# Fitting a helical minibinder to a basic surface on a DUF3253 protein

The target, a DUF3253 domain-containing protein from Alphaproteobacteria, posed an awkward chemical problem: small hydrophobic patches surrounded by arginines and lysines. Those long side chains have charged tips and greasy stems, so a binder can pair with the charge, lie against the stem, or do both.

Target sequence: MNDDTVDNTILSLVEASGAGKSISPAEAAQALDAENWRSRLSAVKQGAVRLAQAGRVEILRKGKPVGPADFKGVYRITLKT

Starting binder, 66 residues: SEKEYEKRYKYLESRIKEYDDLVRNGGGEENKKLIKKFEKDYDKWDKEIEKLIKILAKLEKKKKSQ

The predicted pose of the binder on its target:
């Protein structure tokens, strides 16, 4: 599975969720691979980081944007406006 | 069981989403009180989700190798 497929899937989901909404990494992983979504979580995280570095999404922890470098724990992804 | 782990994961994800929404939408005093009330619970949910994902990933890998 290539990086463009991962990144476009994340973008599609955050765009579909609408302004002010967010998605979980599991939602993106399930869209990529419903049967093996848990194994896709690392690829989703890397895609979220790439998209955040490119200014396309924000990574949220506790409802607040965090820098894409070196975060741990649960996160959600939202469209950067 | 895998079913129970997935059910717990979904529950914790809904709690995480609710907390994040409070922080992002909150400005009222009631929301600030709820945010403070559940801050330590959020930290526990965060850690438990990490454990559940590792458990579920191991179970998924085991099924693929069979």
């Amino acid at each position: 599975m290539n990086d463009d497929t991962v990144d476009n899937t994340i973008l599609s989901l955050v765009e579909a969720s609408g302004a002010g909404k967010s998605i979980s990494p599991a939602e993106a992983a399930q869209a990529l691979d419903a049967e093996n979504w848990r194994s896709r979580l690392s690829a989703v995280k890397q895609g979220a980081v790439r998209l955040a570095q490119a200014g396309r999404v924000e990574i949220l922890r506790k409802g607040k944007p965090v820098g894409p470098a070196d975060f741990k724990g649960v996160y959600r992804i939202t469209l950067k406006t | 069981s895998e079913k129970e782990y997935e059910k717990r994961y979904k529950y914790l994800e809904s709690r995480i989403k609710e907390y994040d929404d409070l922080v992002r939408n909150g400005g009222g005093e009631e929301n600030k009180k709820l945010i403070k009330k559940f801050e330590k619970d959020y930290d526990k949910w965060d850690k438990e989700i990490e454990k559940l994902i590792k458990i579920l990933a191991k179970l998924e890998k085991k099924k693929k190798s069979q």

All structures and binding outcomes here were computed, not measured.

The binder presented two helices to the site. At one end they met the target's Trp37 and Arg38, in the middle its Val74 and Arg76, and at the other end its loop around Lys62. Each variant was built on the best design so far and compared with it. Substitutions came in pairs, so explanations involving just one are inferences.

## The Arg38 end

Ile16→Tyr with Glu60→Lys gave a large predicted loss. Binder Ile16, on helix 1, had rested on target Val74, and binder Glu60, on helix 2, against target Asn36 and Arg38. The variant could not be placed reliably, so its contacts were unknown. Tyrosine may have crowded the valine, and lysine may have been repelled by the arginine.

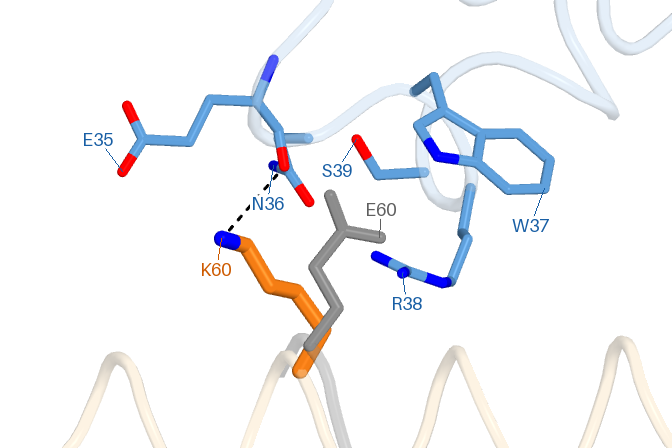
Glu60→Lys, with the old side chain in gray, the new one in orange and target residues Glu35 to Ser39 in blue. Dashes in these pictures mark polar contacts in a single prediction; some don't hold up in repeat predictions, and the text doesn't count them.

Predicted affinity fell with Glu2→Leu and Glu60→Ile. Binder Glu2 had formed a salt bridge with target Arg38, whereas leucine found no lasting partner, and the new Ile60 only grazed target Asn36. Taking both acids away from an arginine probably cost electrostatic attraction, with no new packing in return.

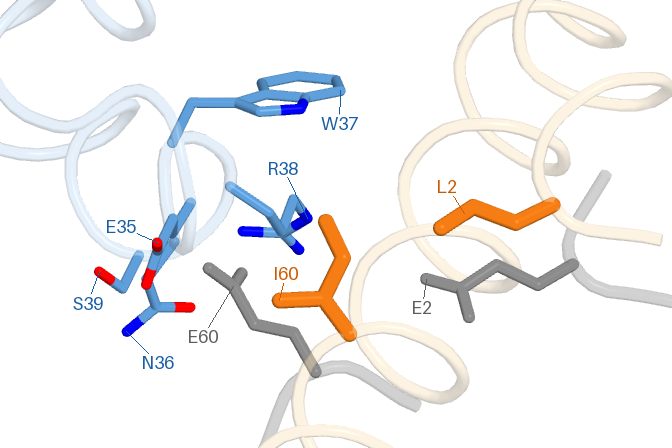
Glu60→Ile and Glu2→Leu, shown with target residues Glu35 to Ser39.

Asp43→Glu with Glu60→Ser was predicted to be damaging. The longer acid at binder position 43, on helix 2, kept the salt bridge to target Lys62, but serine hardly reached target Asn36 and Arg38, suggesting that it was too short. Elsewhere, binder Glu13 traded its salt bridge with target Arg76 for a hydrogen bond to target Ser24, as it had in the previous variant.

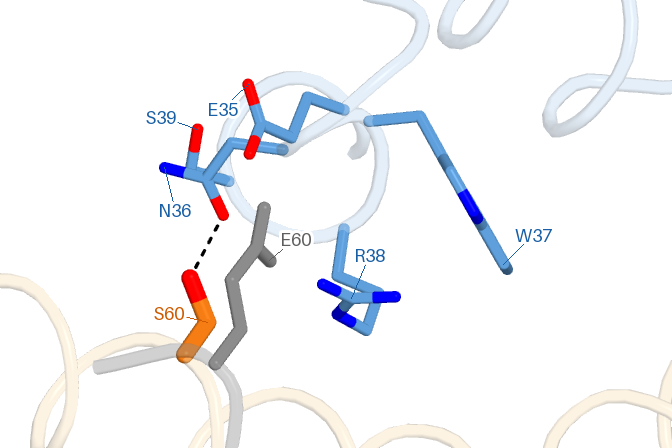
Glu60→Ser beside the target segment containing Asn36 and Arg38.

## The Lys62 loop and the opposite rim

Tyr19→Leu and Glu50→Val brought a predicted loss. Leucine still lay against target Lys62, although binder Asp20 and Val23 lost their contact with that lysine. Valine could not replace the hydrogen bond from binder Glu50 to the backbone of target Gly73. New contacts, including a hydrogen bond from binder Tyr42 to the backbone of target Val74, apparently did not compensate.

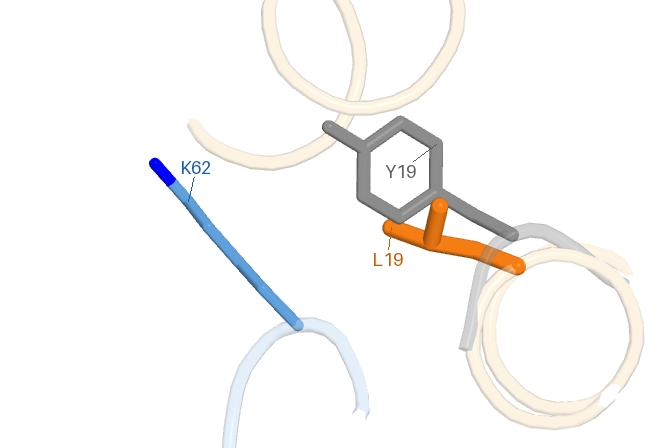
Tyr19→Leu next to target Lys62.

With Asp20→Tyr and Glu60→His, predicted affinity fell sharply. Binder Asp20 had nestled among target Lys62, Gly63 and Arg76, hydrogen bonding to the glycine's backbone. No dependable binding arrangement emerged for the variant. An aromatic ring was plausibly too large for that space, while histidine removed an acid beside target Arg38.

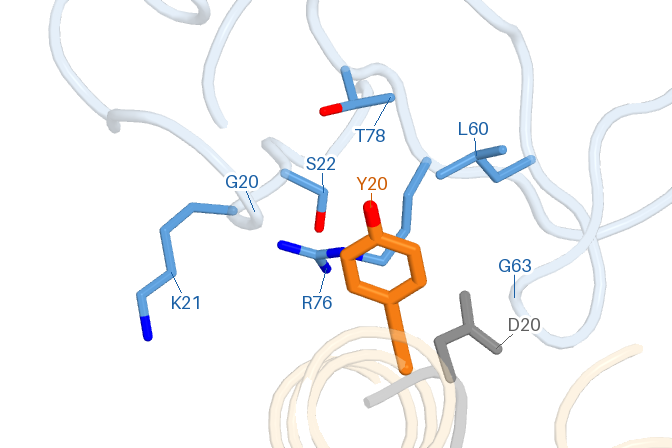
Asp20→Tyr among target residues including Leu60, Gly63 and Arg76.

The pairing of Asp43→Thr and Glu60→Thr was predicted to be damaging. Binder position 43 lost its salt bridge to target Lys62 and made no consistent contact instead. Binder Thr60 did hydrogen bond to target Arg38, but a neutral hydroxyl may have been poor compensation for removing negative charge at both ends of a basic site.

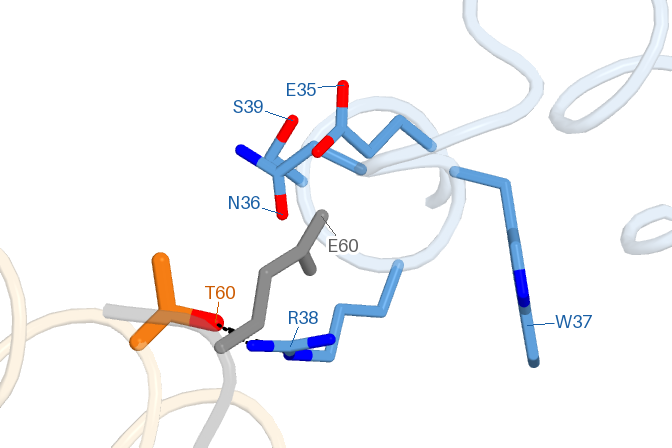
Glu60→Thr with target Arg38 and its neighbours.

Tyr19→Phe plus Arg24→Trp produced a large predicted loss. Phenylalanine preserved the contact with target Lys62. Binder Arg24 had touched target Leu60 and Gly63 and hydrogen bonded to the backbone of target Gly20; tryptophan spread over the target's Gly20, Leu60, Pro65 and Thr78 without that bond. Binder Lys17 also came close to the like-charged target Arg76, and binder Glu2 lost its bridge to target Arg38. The new packing seemingly could not offset these polar costs.

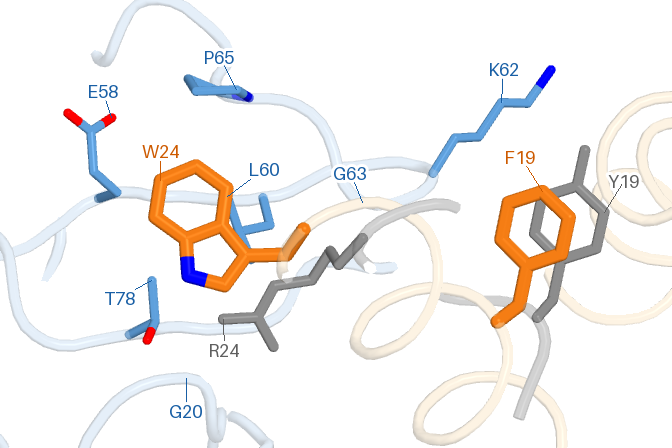
Arg24→Trp and Tyr19→Phe with target residues including Gly20, Leu60, Lys62, Pro65 and Thr78.

## Val74, Arg76 and their flanks

Lys17→Arg and Leu56→Gln were predicted to be severely damaging. Binder Lys17 had lain along target Arg76, and binder Leu56 along target Arg38. The modelled complex was too uncertain to show what replaced those contacts. A bulkier cation facing one arginine and a polar amide facing the stem of the other could both have contributed.

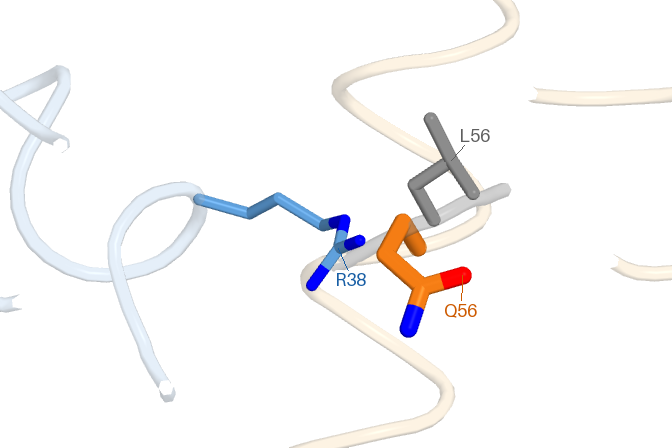
Leu56→Gln near target Arg38, with the variant superimposed on the earlier design's pose.

Asp20→Thr and Asp46→Glu were predicted to be advantageous, and this variant replaced the start as the best design so far. Threonine stayed against target Gly63 and Arg76 but gave up the backbone hydrogen bond, so that bond was evidently dispensable here. Glutamate, on helix 2, retained the salt bridge to target Arg61 and the hydrogen bond to the backbone of target Val74. Binder Ile16 now also reached target Arg76, and binder Ile53 reached target Trp37, while some contacts disappeared, including binder Arg24's bond to target Gly20. A compact residue and a longer acid may have let the helices settle better, though the contacts offered no clear explanation.

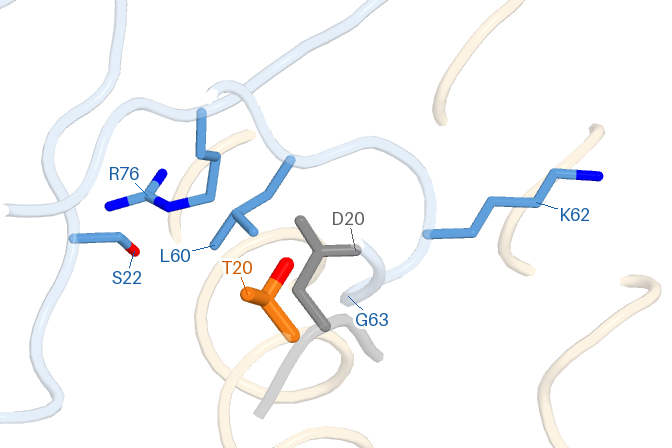
Asp20→Thr among target Ser22, Leu60, Lys62, Gly63 and Arg76.

On that background, Glu46→Met with Glu60→Asp gave a predicted loss. Methionine still covered target Val74, but lost the bond to its backbone and the bridge to target Arg61. Binder Asp60 kept a salt bridge to target Arg38, which Glu60 also made in the parent design, but no longer packed there. Binder Ile16 and Ile53 lost hydrophobic contacts too, perhaps because the missing polar anchor had helped seat the helices.

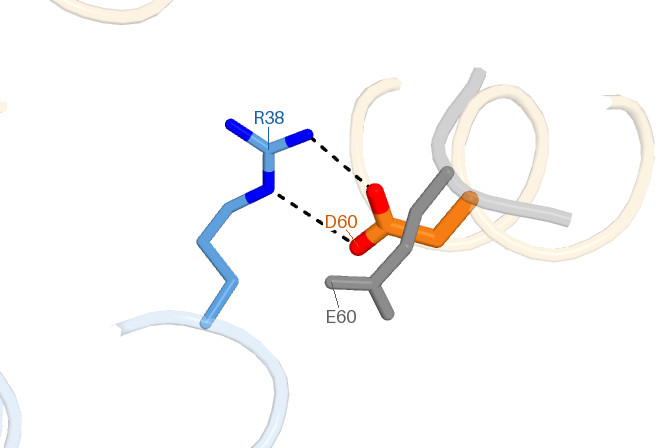
Glu60→Asp beside target Arg38, with the old binder superimposed on the new pose.

With Tyr9→Phe and Lys17→Leu, predicted affinity rose, and both substitutions were carried forward. Phenylalanine sat on target Ala26 and Trp37 just as tyrosine had, suggesting that the ring was sufficient. Leucine kept the contact with target Arg76 while removing a positive charge near target Lys21, so it probably offered similar packing with less repulsion. Binder Arg24 regained its bond to target Gly20 and touched target Thr78. Binder Glu13 again switched from target Arg76 to Ser24, so that switch was not in itself a sign of a poorer design.

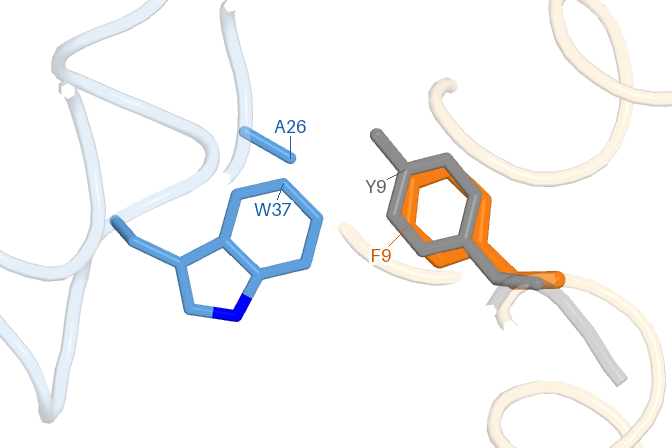
Tyr9→Phe against target Ala26 and Trp37.

Combining Glu46→Met with Glu60→Gln led to a large predicted loss. The original glutamates had bridged to target Arg61 and Arg38, respectively, and the variant had no trustworthy placement. The earlier methionine variant had kept an acid at binder position 60 and suffered less, which hinted that the charge there mattered, although the backgrounds differed.

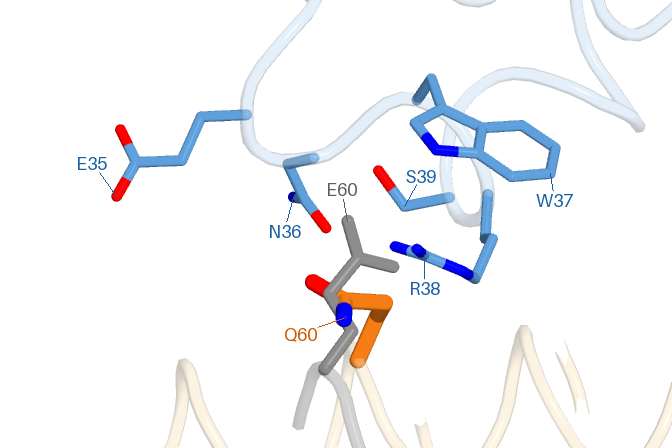
Glu60→Gln alongside target residues Glu35 to Ser39.

Predicted affinity fell with Leu17→Asp and Glu50→Tyr. Aspartate added a salt bridge to the existing contact with target Arg76, and binder Asp21 paired with target Lys21, but binder Arg24 lost its bond to target Gly20. Binder Glu50 had by now only brushed target Gly73 and Val74, and tyrosine made no persistent contact. The cost of stripping water from the aspartate may have outweighed the new ion pairs.

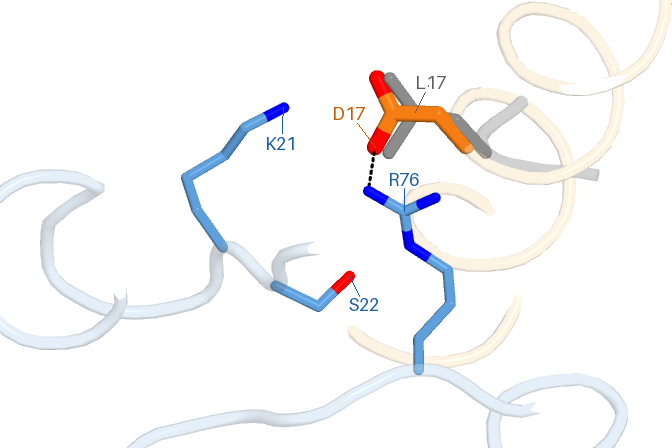
Leu17→Asp with target Lys21, Ser22 and Arg76.

## Helix 2 and the target's Glu35 to Leu41 stretch

Ala57→Tyr with Lys63→Arg gave a predicted gain and became the best design so far. Alanine had scarcely reached target Arg38, whereas tyrosine lay against it, a common partnership between an aromatic ring and arginine. Binder Lys63 had lacked a stable partner, but its replacement formed a salt bridge with target Glu35 and hydrogen bonded to that residue's backbone. Nearby, binder Leu56 gained contact with target Trp37, and binder Glu60 bonded to the backbone of target Arg38. Either substitution, or both, may have secured this end of the helix.

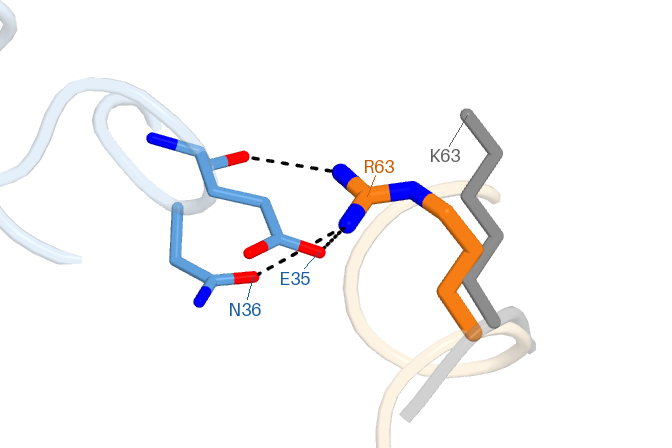
Lys63→Arg beside target Glu35 and Asn36.

Asp41→Glu and Lys58→Glu were predicted to be tolerated, with essentially no change, and were not kept. Neither binder position engaged the target consistently before or afterwards, which probably explains why even a charge reversal made so little difference.

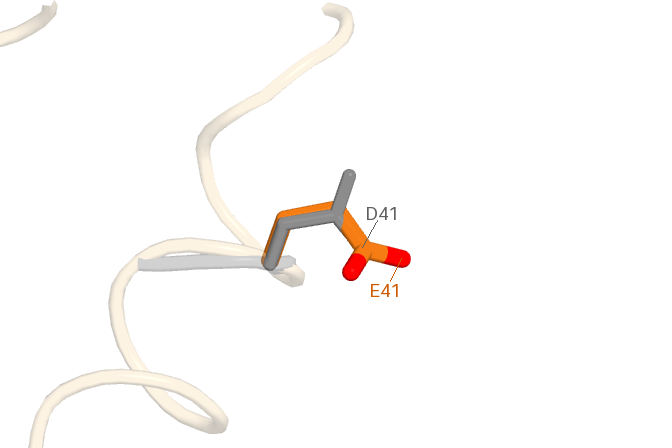
Asp41→Glu, with no target residue near enough to be drawn.

Ile53→Glu together with Glu60→Asp resulted in a predicted loss. Binder Ile53 had contacted target Arg38 and Leu41, but glutamate kept only the leucine. Binder Glu60 had hydrogen bonded to target Ser39 and the backbone of target Arg38, whereas aspartate merely skimmed the target's Asn36 and Arg38. Binder Leu56 also left target Trp37, and binder Arg63 lost its bond to the backbone of target Glu35. Shorter reach at position 60, a charge in the hydrophobic contact at 53, or both could have been responsible.

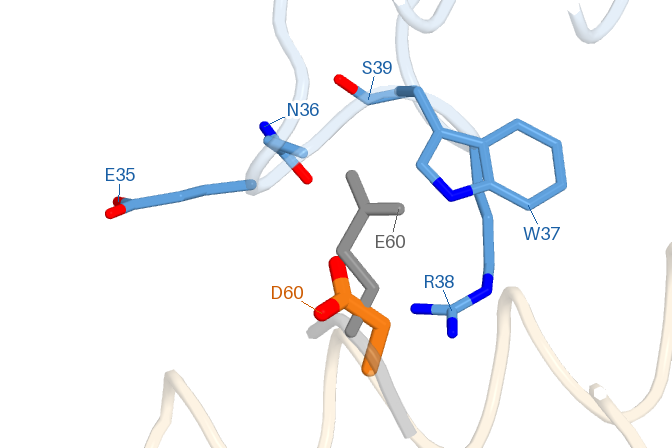
Glu60→Asp with target residues including Asn36, Arg38 and Ser39.

## The interface as a whole

The best design overall carried Tyr9→Phe, Lys17→Leu, Asp20→Thr, Asp46→Glu, Ala57→Tyr and Lys63→Arg. It showed a large predicted gain over the start, with a confidently modelled interface.

Final sequence: SEKEYEKRFKYLESRILEYTDLVRNGGGEENKKLIKKFEKDYDKWEKEIEKLIKILYKLEKKRKSQ

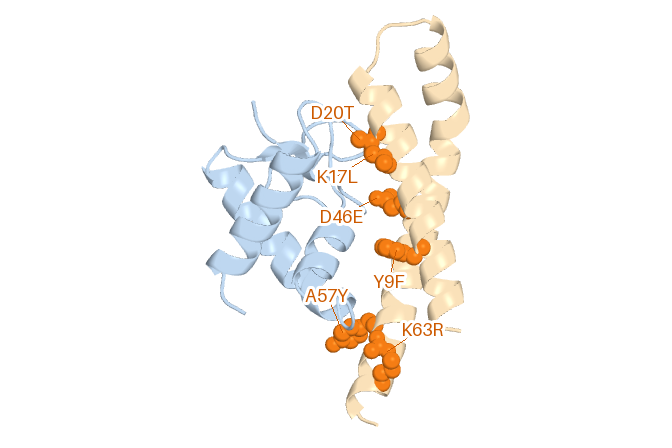
The final complex, with the target in pale blue, the binder in pale orange and side chains that differ from the start as orange spheres.

On helix 1, the predictions favored uncharged packing: Phe9 on target Ala26 and Trp37, Ile16 on target Val74, and Leu17 and a compact Thr20 against target Arg76. Binder Arg24 added a hydrogen bond to the backbone of target Gly20.

On helix 2, they favored acids placed to reach specific partners: Asp43 for target Lys62, Glu46 for target Arg61 and the Val74 backbone, and Glu60 for target Arg38 and Ser39. Every variant that replaced Glu60 had lower predicted affinity, although each also carried another substitution. Binder Ile53, Leu56 and Tyr57 covered the target's Trp37, Arg38 and Leu41, while binder Arg63 supplied a positive charge where the target offered Glu35.

The predictions argued against variants with bulky rings at binder positions 16, 20 or 24, polar replacements at 53 or 56, or neutral residues in place of those anchoring acids. Despite the target's basic surface, they favored a mixture of well-placed acids and nonpolar packing against its arginines over simply adding more negative charge.